The chemical problem at this site was to cover exposed hydrophobic side chains while accommodating the acids and amides around them. The target was a putative PIN-family toxin component of an archaeal toxin-antitoxin system, and the binder was a nanobody, numbered sequentially along its chain.

Target sequence: MGEKVVLDTNVLISAIGWDAKPEECLELALGEEIDAFATQSMIDEVSEVLEYDKFDFSEKEQQKFLEILVSEFLFISSEESIDKSQDPEDNKFLECAVSANADYIISGDSDLLELKEYENITIVKPQKFLELRGQE

Starting nanobody: EVQLVESGGGVVQPGGSLRLSCVASRITVSRDFMAWYRQTPGNQRDWLATILINGLTIYADSVKGRFTVSRDNAKNTVYLQMNSLRPEDTALYYCRDYNYEYWGQGTLVTVSS

Predicted structure:
Amino acid sequence: MGEKVVLDTNVLISAIGWDAKPEECLELALGEEIDAFATQSMIDEVSEVLEYDKFDFSEKEQQKFLEILVSEFLFISSEESIDKSQDPEDNKFLECAVSANADYIISGDSDLLELKEYENITIVKPQKFLELRGQE
Amino acid sequence: EVQLVESGGGVVQPGGSLRLSCVASRITVSRDFMAWYRQTPGNQRDWLATILINGLTIYADSVKGRFTVSRDNAKNTVYLQMNSLRPEDTALYYCRDYNYEYWGQGTLVTVSS
């Protein structure tokens, strides 16, 4: 049984765009080596961010990535509002992780990373997550 | 309790069309991601298509260009329009609300020559 994780929006976007460590985390989830969880609000955010001009993703690339998320990730409903991050947009990742009883939030966001841990959920960068798995 | 009722299945010739319906009760289909899946005997359910809350539609490669998911908020119903049907589309078809783990009895589609 693999680790339960939540990947933040920037990690997901970096995984398909340019960054090997986020990409490796995503590949573990697609290979069912870890369990990646999502909520509807997280996927709504990804769909909006994919349209940002700075990323220059084609409509086909955006649709292909959304395909992966809606078909391969484990969806849950979040029952609680959490207001712990200094950036309110980050609270959805905490809410998803708590609802999933996740082991990790994999993030590049300094506001989430500053928490370090929330309710036994460890918040780490992609590289650190991969290092911790390798020690096992 | 939440119920999702699929209908509209039947027997059709290759190249034909069918429109499936999923009527929901005790949820509002426009407030959730809704999806269609299908299953053949002895296999897991295969994802086909999802409609997001904002109306964006996403399709599996195997049905892209042939199937269209839509919804009618006034009837609280999600549809799957299936065109250019092939024998490999023969399956039991289910709809799903992403917030709930409900699988109804499904509706059977048979594509036979």

The site comprised a helical face, including the target's Gln40, Ile43, Asp44, Leu66, Glu67 and Val70, beside a strand carrying Phe75 and Ile76 and the loop that followed. All structures and binding effects here were computed rather than measured, and they may be mistaken. Each mutant was compared with the reference, the best design up to that point.

## Glutamate 101 to leucine

The binder's Glu101, in CDR3, had no stable contact with the target. Introducing leucine gave tighter predicted binding, and this mutant became the reference.

Leu101 lay against the target's Phe75, Ile76 and Ser77, probably suiting that largely nonpolar patch better than a carboxylate did. Elsewhere, the binder's Leu56 and Ile58 reached Gln63, and Asn99 gained a backbone hydrogen bond to Gln40. Its Phe33 lost contact with Phe75, and Tyr98 lost a hydrogen bond to the Val70 backbone.

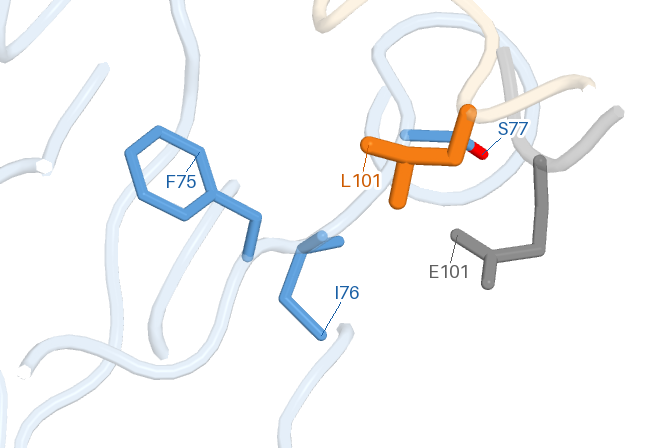
Glutamate 101 (gray) to leucine (orange) beside the target's Phe75, Ile76 and Ser77 (blue), with the old binder laid onto the new pose. In every panel, a dashed line is a polar contact in that particular model; the description keeps to bonds found in a majority of the models.

## Isoleucine 53 to threonine

The binder's Ile53, in CDR2, only grazed the target's Gln40 and Asp44. Threonine here was predicted to be unfavorable for binding, and was dropped.

Thr53 formed a hydrogen bond to Asp44, and the binder's Phe33 gained contact with Val70. An exposed hydrogen bond competes with water, so it may not have repaid the loss of isoleucine's nonpolar bulk.

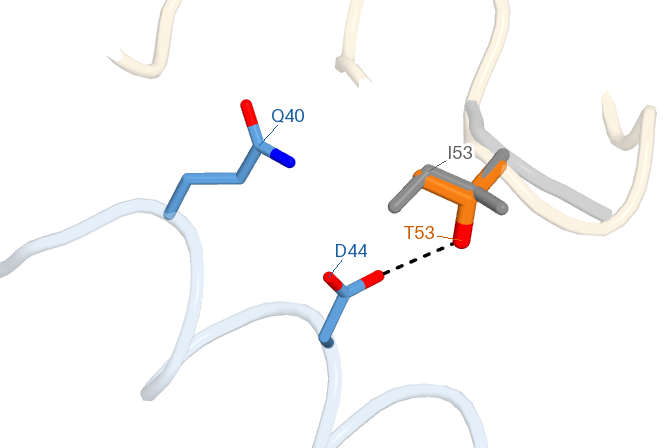
Isoleucine 53 to threonine, with the target's Gln40 and Asp44.

## Aspartate 32 to histidine

The binder's Asp32, in CDR1, was hydrogen-bonded to the target's Gln40. With histidine in its place, predicted affinity fell sharply, and the reference stood.

The mutant could not be placed on the target with confidence. A rigid ring may have fitted poorly here, though there were no reliable contacts to confirm this.

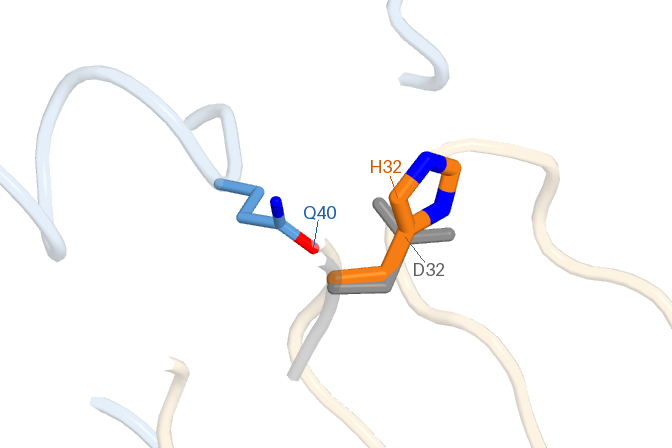
Aspartate 32 to histidine near the target's Gln40, with the mutant laid onto the earlier design's pose.

## Tyrosine 98 to valine

The binder's Tyr98, in CDR3, rested against the target's Gln40, Val70 and Phe75. The change to valine hurt predicted binding badly and was discarded.

No dependable binding geometry emerged. Valine, short and branched close to the backbone, may have been unable to reach the hydrophobic surface around Phe75.

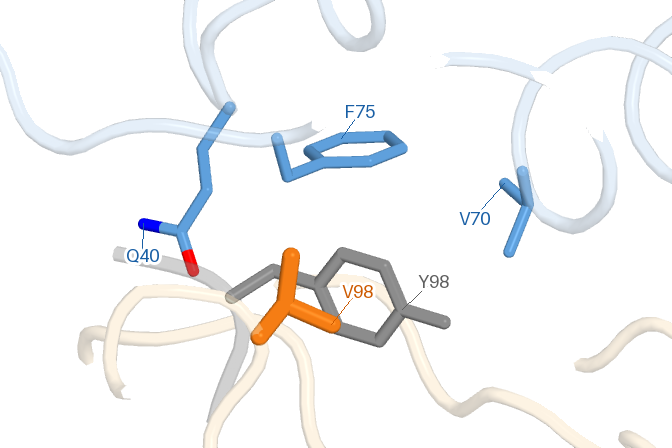
Tyrosine 98 to valine, with the target's Gln40, Val70 and Phe75.

## Tyrosine 100 to histidine

The binder's Tyr100, also in CDR3, lay against the target's Glu79. Once histidine was introduced, the modelled interaction weakened, so tyrosine stayed.

His100 lost Glu79 and only brushed Ser77. The smaller, more polar ring probably covered this target loop less well.

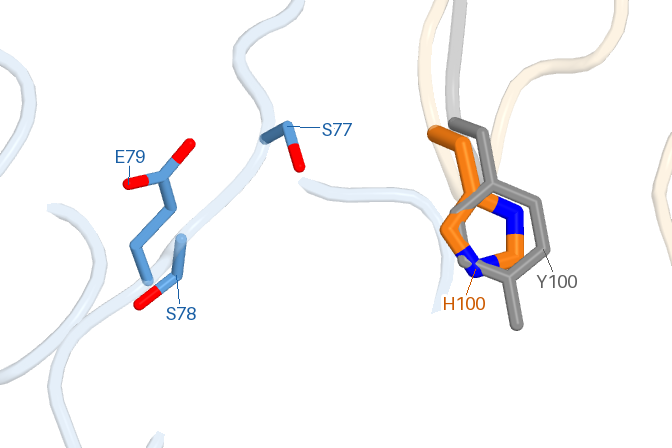
Tyrosine 100 to histidine, with the target's Ser77, Ser78 and Glu79.

## Leucine 101 to tyrosine

The binder's Leu101 sat on the target's Phe75, Ile76 and Ser77. The tyrosine mutant was predicted to be a far looser binder than the reference, and was set aside.

Its position on the target was uncertain. A long, rigid aromatic side chain may have been too much for the space that leucine occupied.

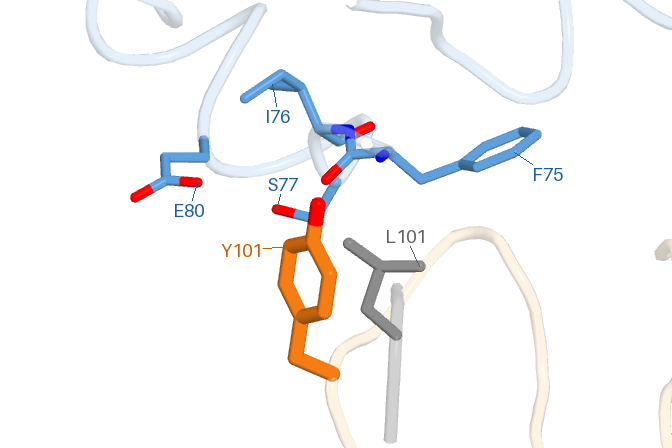
Leucine 101 to tyrosine near the target's Phe75, Ile76, Ser77 and Glu80, with the mutant laid onto the earlier design's pose.

## Phenylalanine 33 to tyrosine

The binder's Phe33, in CDR1, contacted the target's Gln40, Ile43 and Asp44, and made a backbone hydrogen bond to Gln40. Introducing tyrosine gave much looser predicted binding, so phenylalanine was retained.

Tyr33 kept those interactions, reached Val70, and hydrogen-bonded to both the side chain and backbone of Asp44. The binder's Tyr98 regained its bond to the Val70 backbone, while Asn99 lost its bond to Gln40. These contacts did not explain so large a loss, although burying a hydroxyl may have been costly.

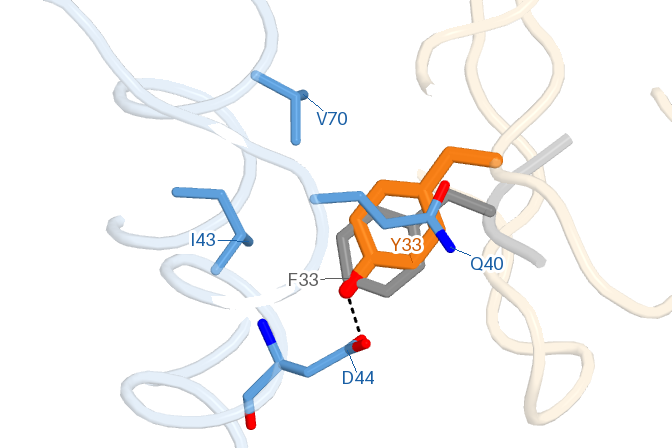
Phenylalanine 33 to tyrosine, with the target's Gln40, Ile43, Asp44 and Val70.

## Leucine 101 to phenylalanine

This replacement again concerned the binder's Leu101, which covered the target's Phe75, Ile76 and Ser77. Phenylalanine was computed to be strongly unfavorable for binding, and leucine remained.

As with tyrosine, no trustworthy arrangement was found. Since phenylalanine lacks a hydroxyl, the ring itself was the likelier obstacle in both mutants.

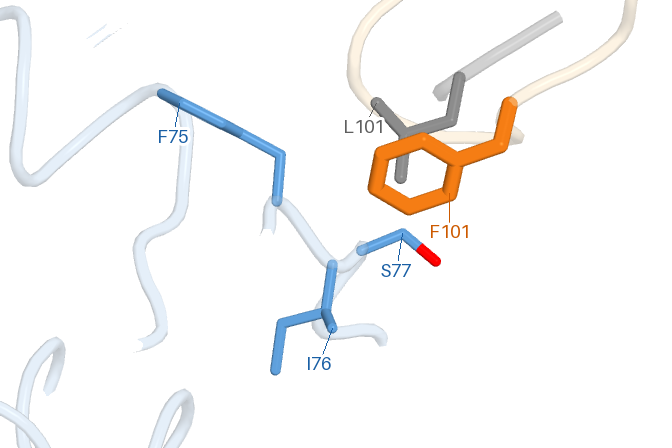
Leucine 101 to phenylalanine, with the target's Phe75, Ile76 and Ser77.

## Isoleucine 53 to valine

The binder's Ile53 made only glancing contact with the target's Gln40 and Asp44. When valine was put there, predicted affinity fell, and the replacement was not kept.

Val53 grazed the same residues, but the binder's Tyr98 lost contact with Gln40. Valine and threonine are both smaller than isoleucine, suggesting that its bulk supported the surrounding binder structure, although its direct contacts explained little.

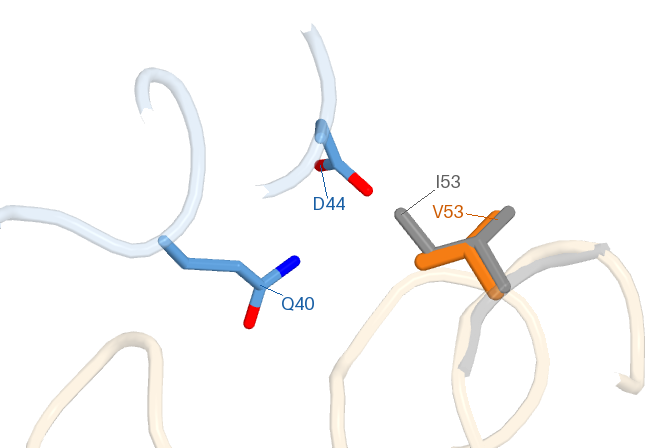
Isoleucine 53 to valine, with the target's Gln40 and Asp44.

## Isoleucine 58 to leucine

The binder's Ile58, in CDR2, lay along the target's Gln63, Leu66, Glu67 and Val70. The change to leucine helped predicted binding, and this mutant, still carrying Leu101, became the reference.

Leu58 touched the same residues, but its neighbors gained backbone hydrogen bonds, Thr57 to the target's Gln63 and Tyr59 to Glu67. The binder's Tyr98 recovered its bond to the Val70 backbone, while Leu56 lost contact with Gln63. Moving the side-chain branch outward may have let this stretch of backbone settle against the helix.

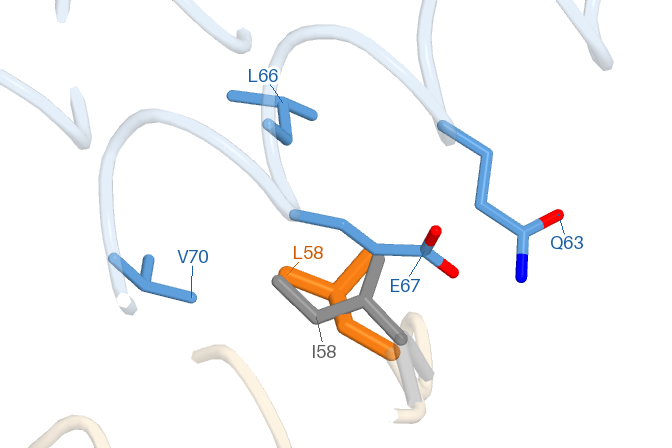
Isoleucine 58 to leucine, with the target's Gln63, Leu66, Glu67 and Val70.

## Tyrosine 98 to leucine

The binder's Tyr98 now touched the target's Gln40, Val70 and Phe75 and hydrogen-bonded to the Val70 backbone. With leucine introduced, the modelled interaction persisted at about the same strength, and the reference was unchanged.

Leu98 kept only the Phe75 contact, so the ring and its hydrogen bond appeared dispensable. Leucine's longer reach may explain why it fared better than valine, though the two were tested on different references.

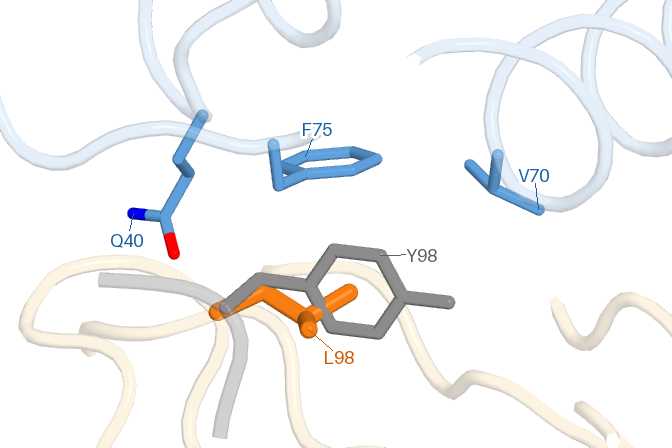
Tyrosine 98 to leucine, with the target's Gln40, Val70 and Phe75.

## Arginine 31 to lysine

The binder's Arg31, in CDR1, scarcely met the target's Gln40. The lysine mutant was predicted to be on par with the reference, and was not adopted.

Lys31 was equally marginal. Keeping a long, positive side chain at the rim probably altered little.

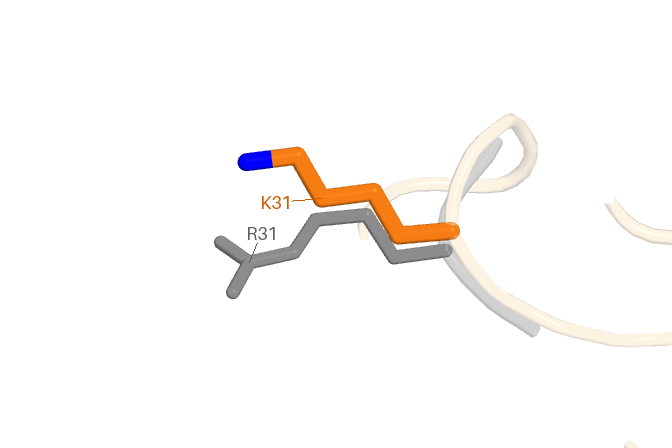
Arginine 31 to lysine, with no target residue close enough to be drawn.

## Leucine 101 to isoleucine

In the new reference, the binder's Leu101 still rested on the target's Phe75, Ile76 and Ser77. Introducing isoleucine left predicted binding steady, and leucine was carried forward.

Ile101 made the same contacts. Together with the aromatic mutants, this suggested that the patch suited a medium-sized aliphatic side chain with either branching pattern.

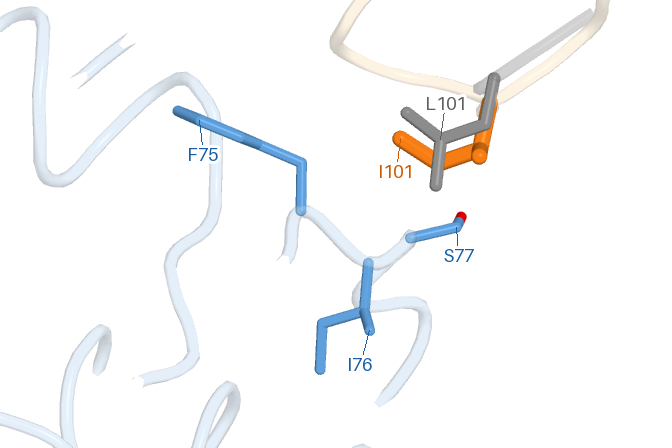
Leucine 101 to isoleucine, with the target's Phe75, Ile76 and Ser77.

## Aspartate 32 to glutamine

In this reference, the binder's Asp32 only skimmed the target's Gln40. Glutamine was predicted to be neutral for binding, so aspartate stayed.

Gln32 touched Gln40 just as lightly. Negative charge therefore seemed unnecessary here, and histidine's earlier result may have reflected its shape.

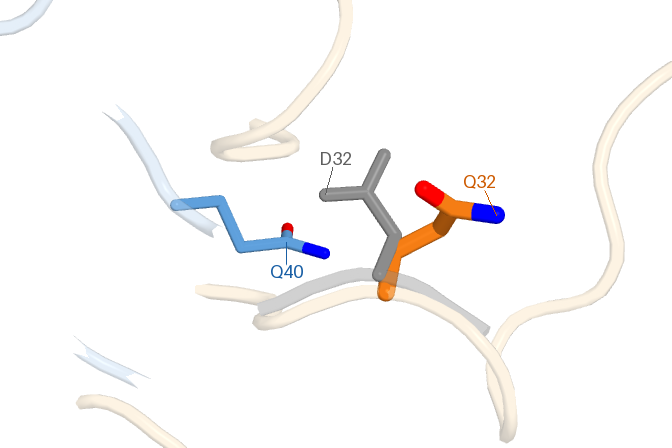
Aspartate 32 to glutamine, with the target's Gln40.

## Leucine 56 to isoleucine

The binder's Leu56, in CDR2, had slight contact with the target's Leu66. When isoleucine was put in, predicted affinity held, and the reference was retained.

Ile56 brushed both Glu51 and Leu66. This position was probably too peripheral for branching to matter.

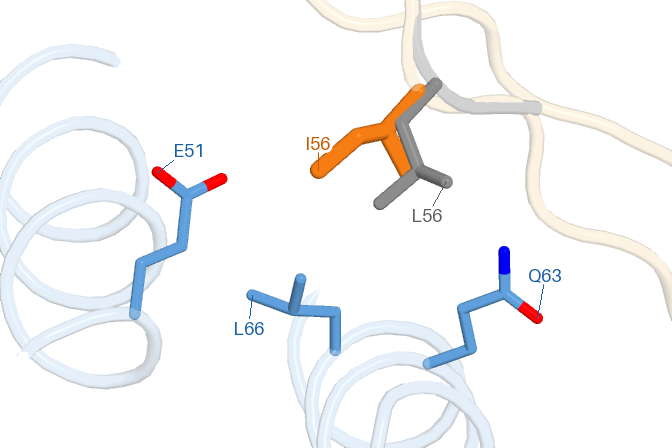
Leucine 56 to isoleucine, with the target's Glu51, Gln63 and Leu66.

## What the predictions favored

The best design combined glutamate 101 to leucine with isoleucine 58 to leucine. It had a confidently modelled interface and was predicted to bind far better than the starting nanobody.

Final nanobody: EVQLVESGGGVVQPGGSLRLSCVASRITVSRDFMAWYRQTPGNQRDWLATILINGLTLYADSVKGRFTVSRDNAKNTVYLQMNSLRPEDTALYYCRDYNYLYWGQGTLVTVSS

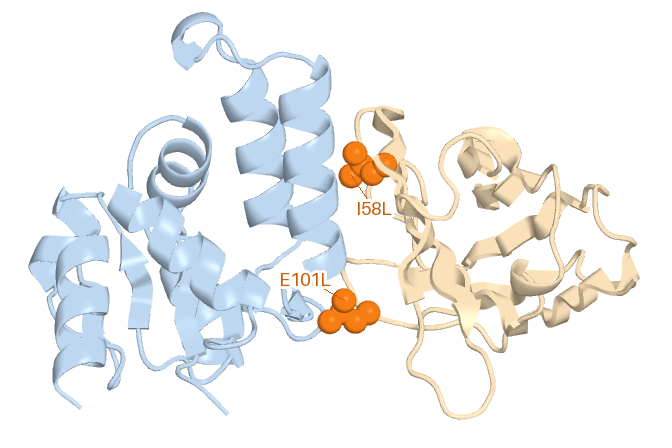
The whole final complex, with the target pale blue, the binder pale orange and the side chains that differ from the start as orange spheres.

On the target's helices, the predictions favored the binder's Phe33 against Gln40, Ile43 and Asp44, and Leu58 against Gln63, Leu66, Glu67 and Val70, flanked by backbone hydrogen bonds. The binder's Trp47 also covered Glu67, Val70 and Ser71, Lys64 formed a salt bridge with Glu67, and Asn99 hydrogen-bonded to Ser78, but none of these was varied.

Along the target's strand and loop, the predictions favored leucine or isoleucine at binder position 101, tyrosine or leucine at 98 to reach Phe75, and tyrosine at 100 against Glu79. Binder positions 31, 32 and 56 tolerated modest replacements without predicted gain.

The choices to avoid in the binder were glutamate or an aromatic ring at 101, valine at 98, histidine at 32 or 100, tyrosine at 33, and side chains smaller than isoleucine at 53. Overall, the predictions favored well-fitted nonpolar side chains over hydroxyls added opposite the target's Asp44.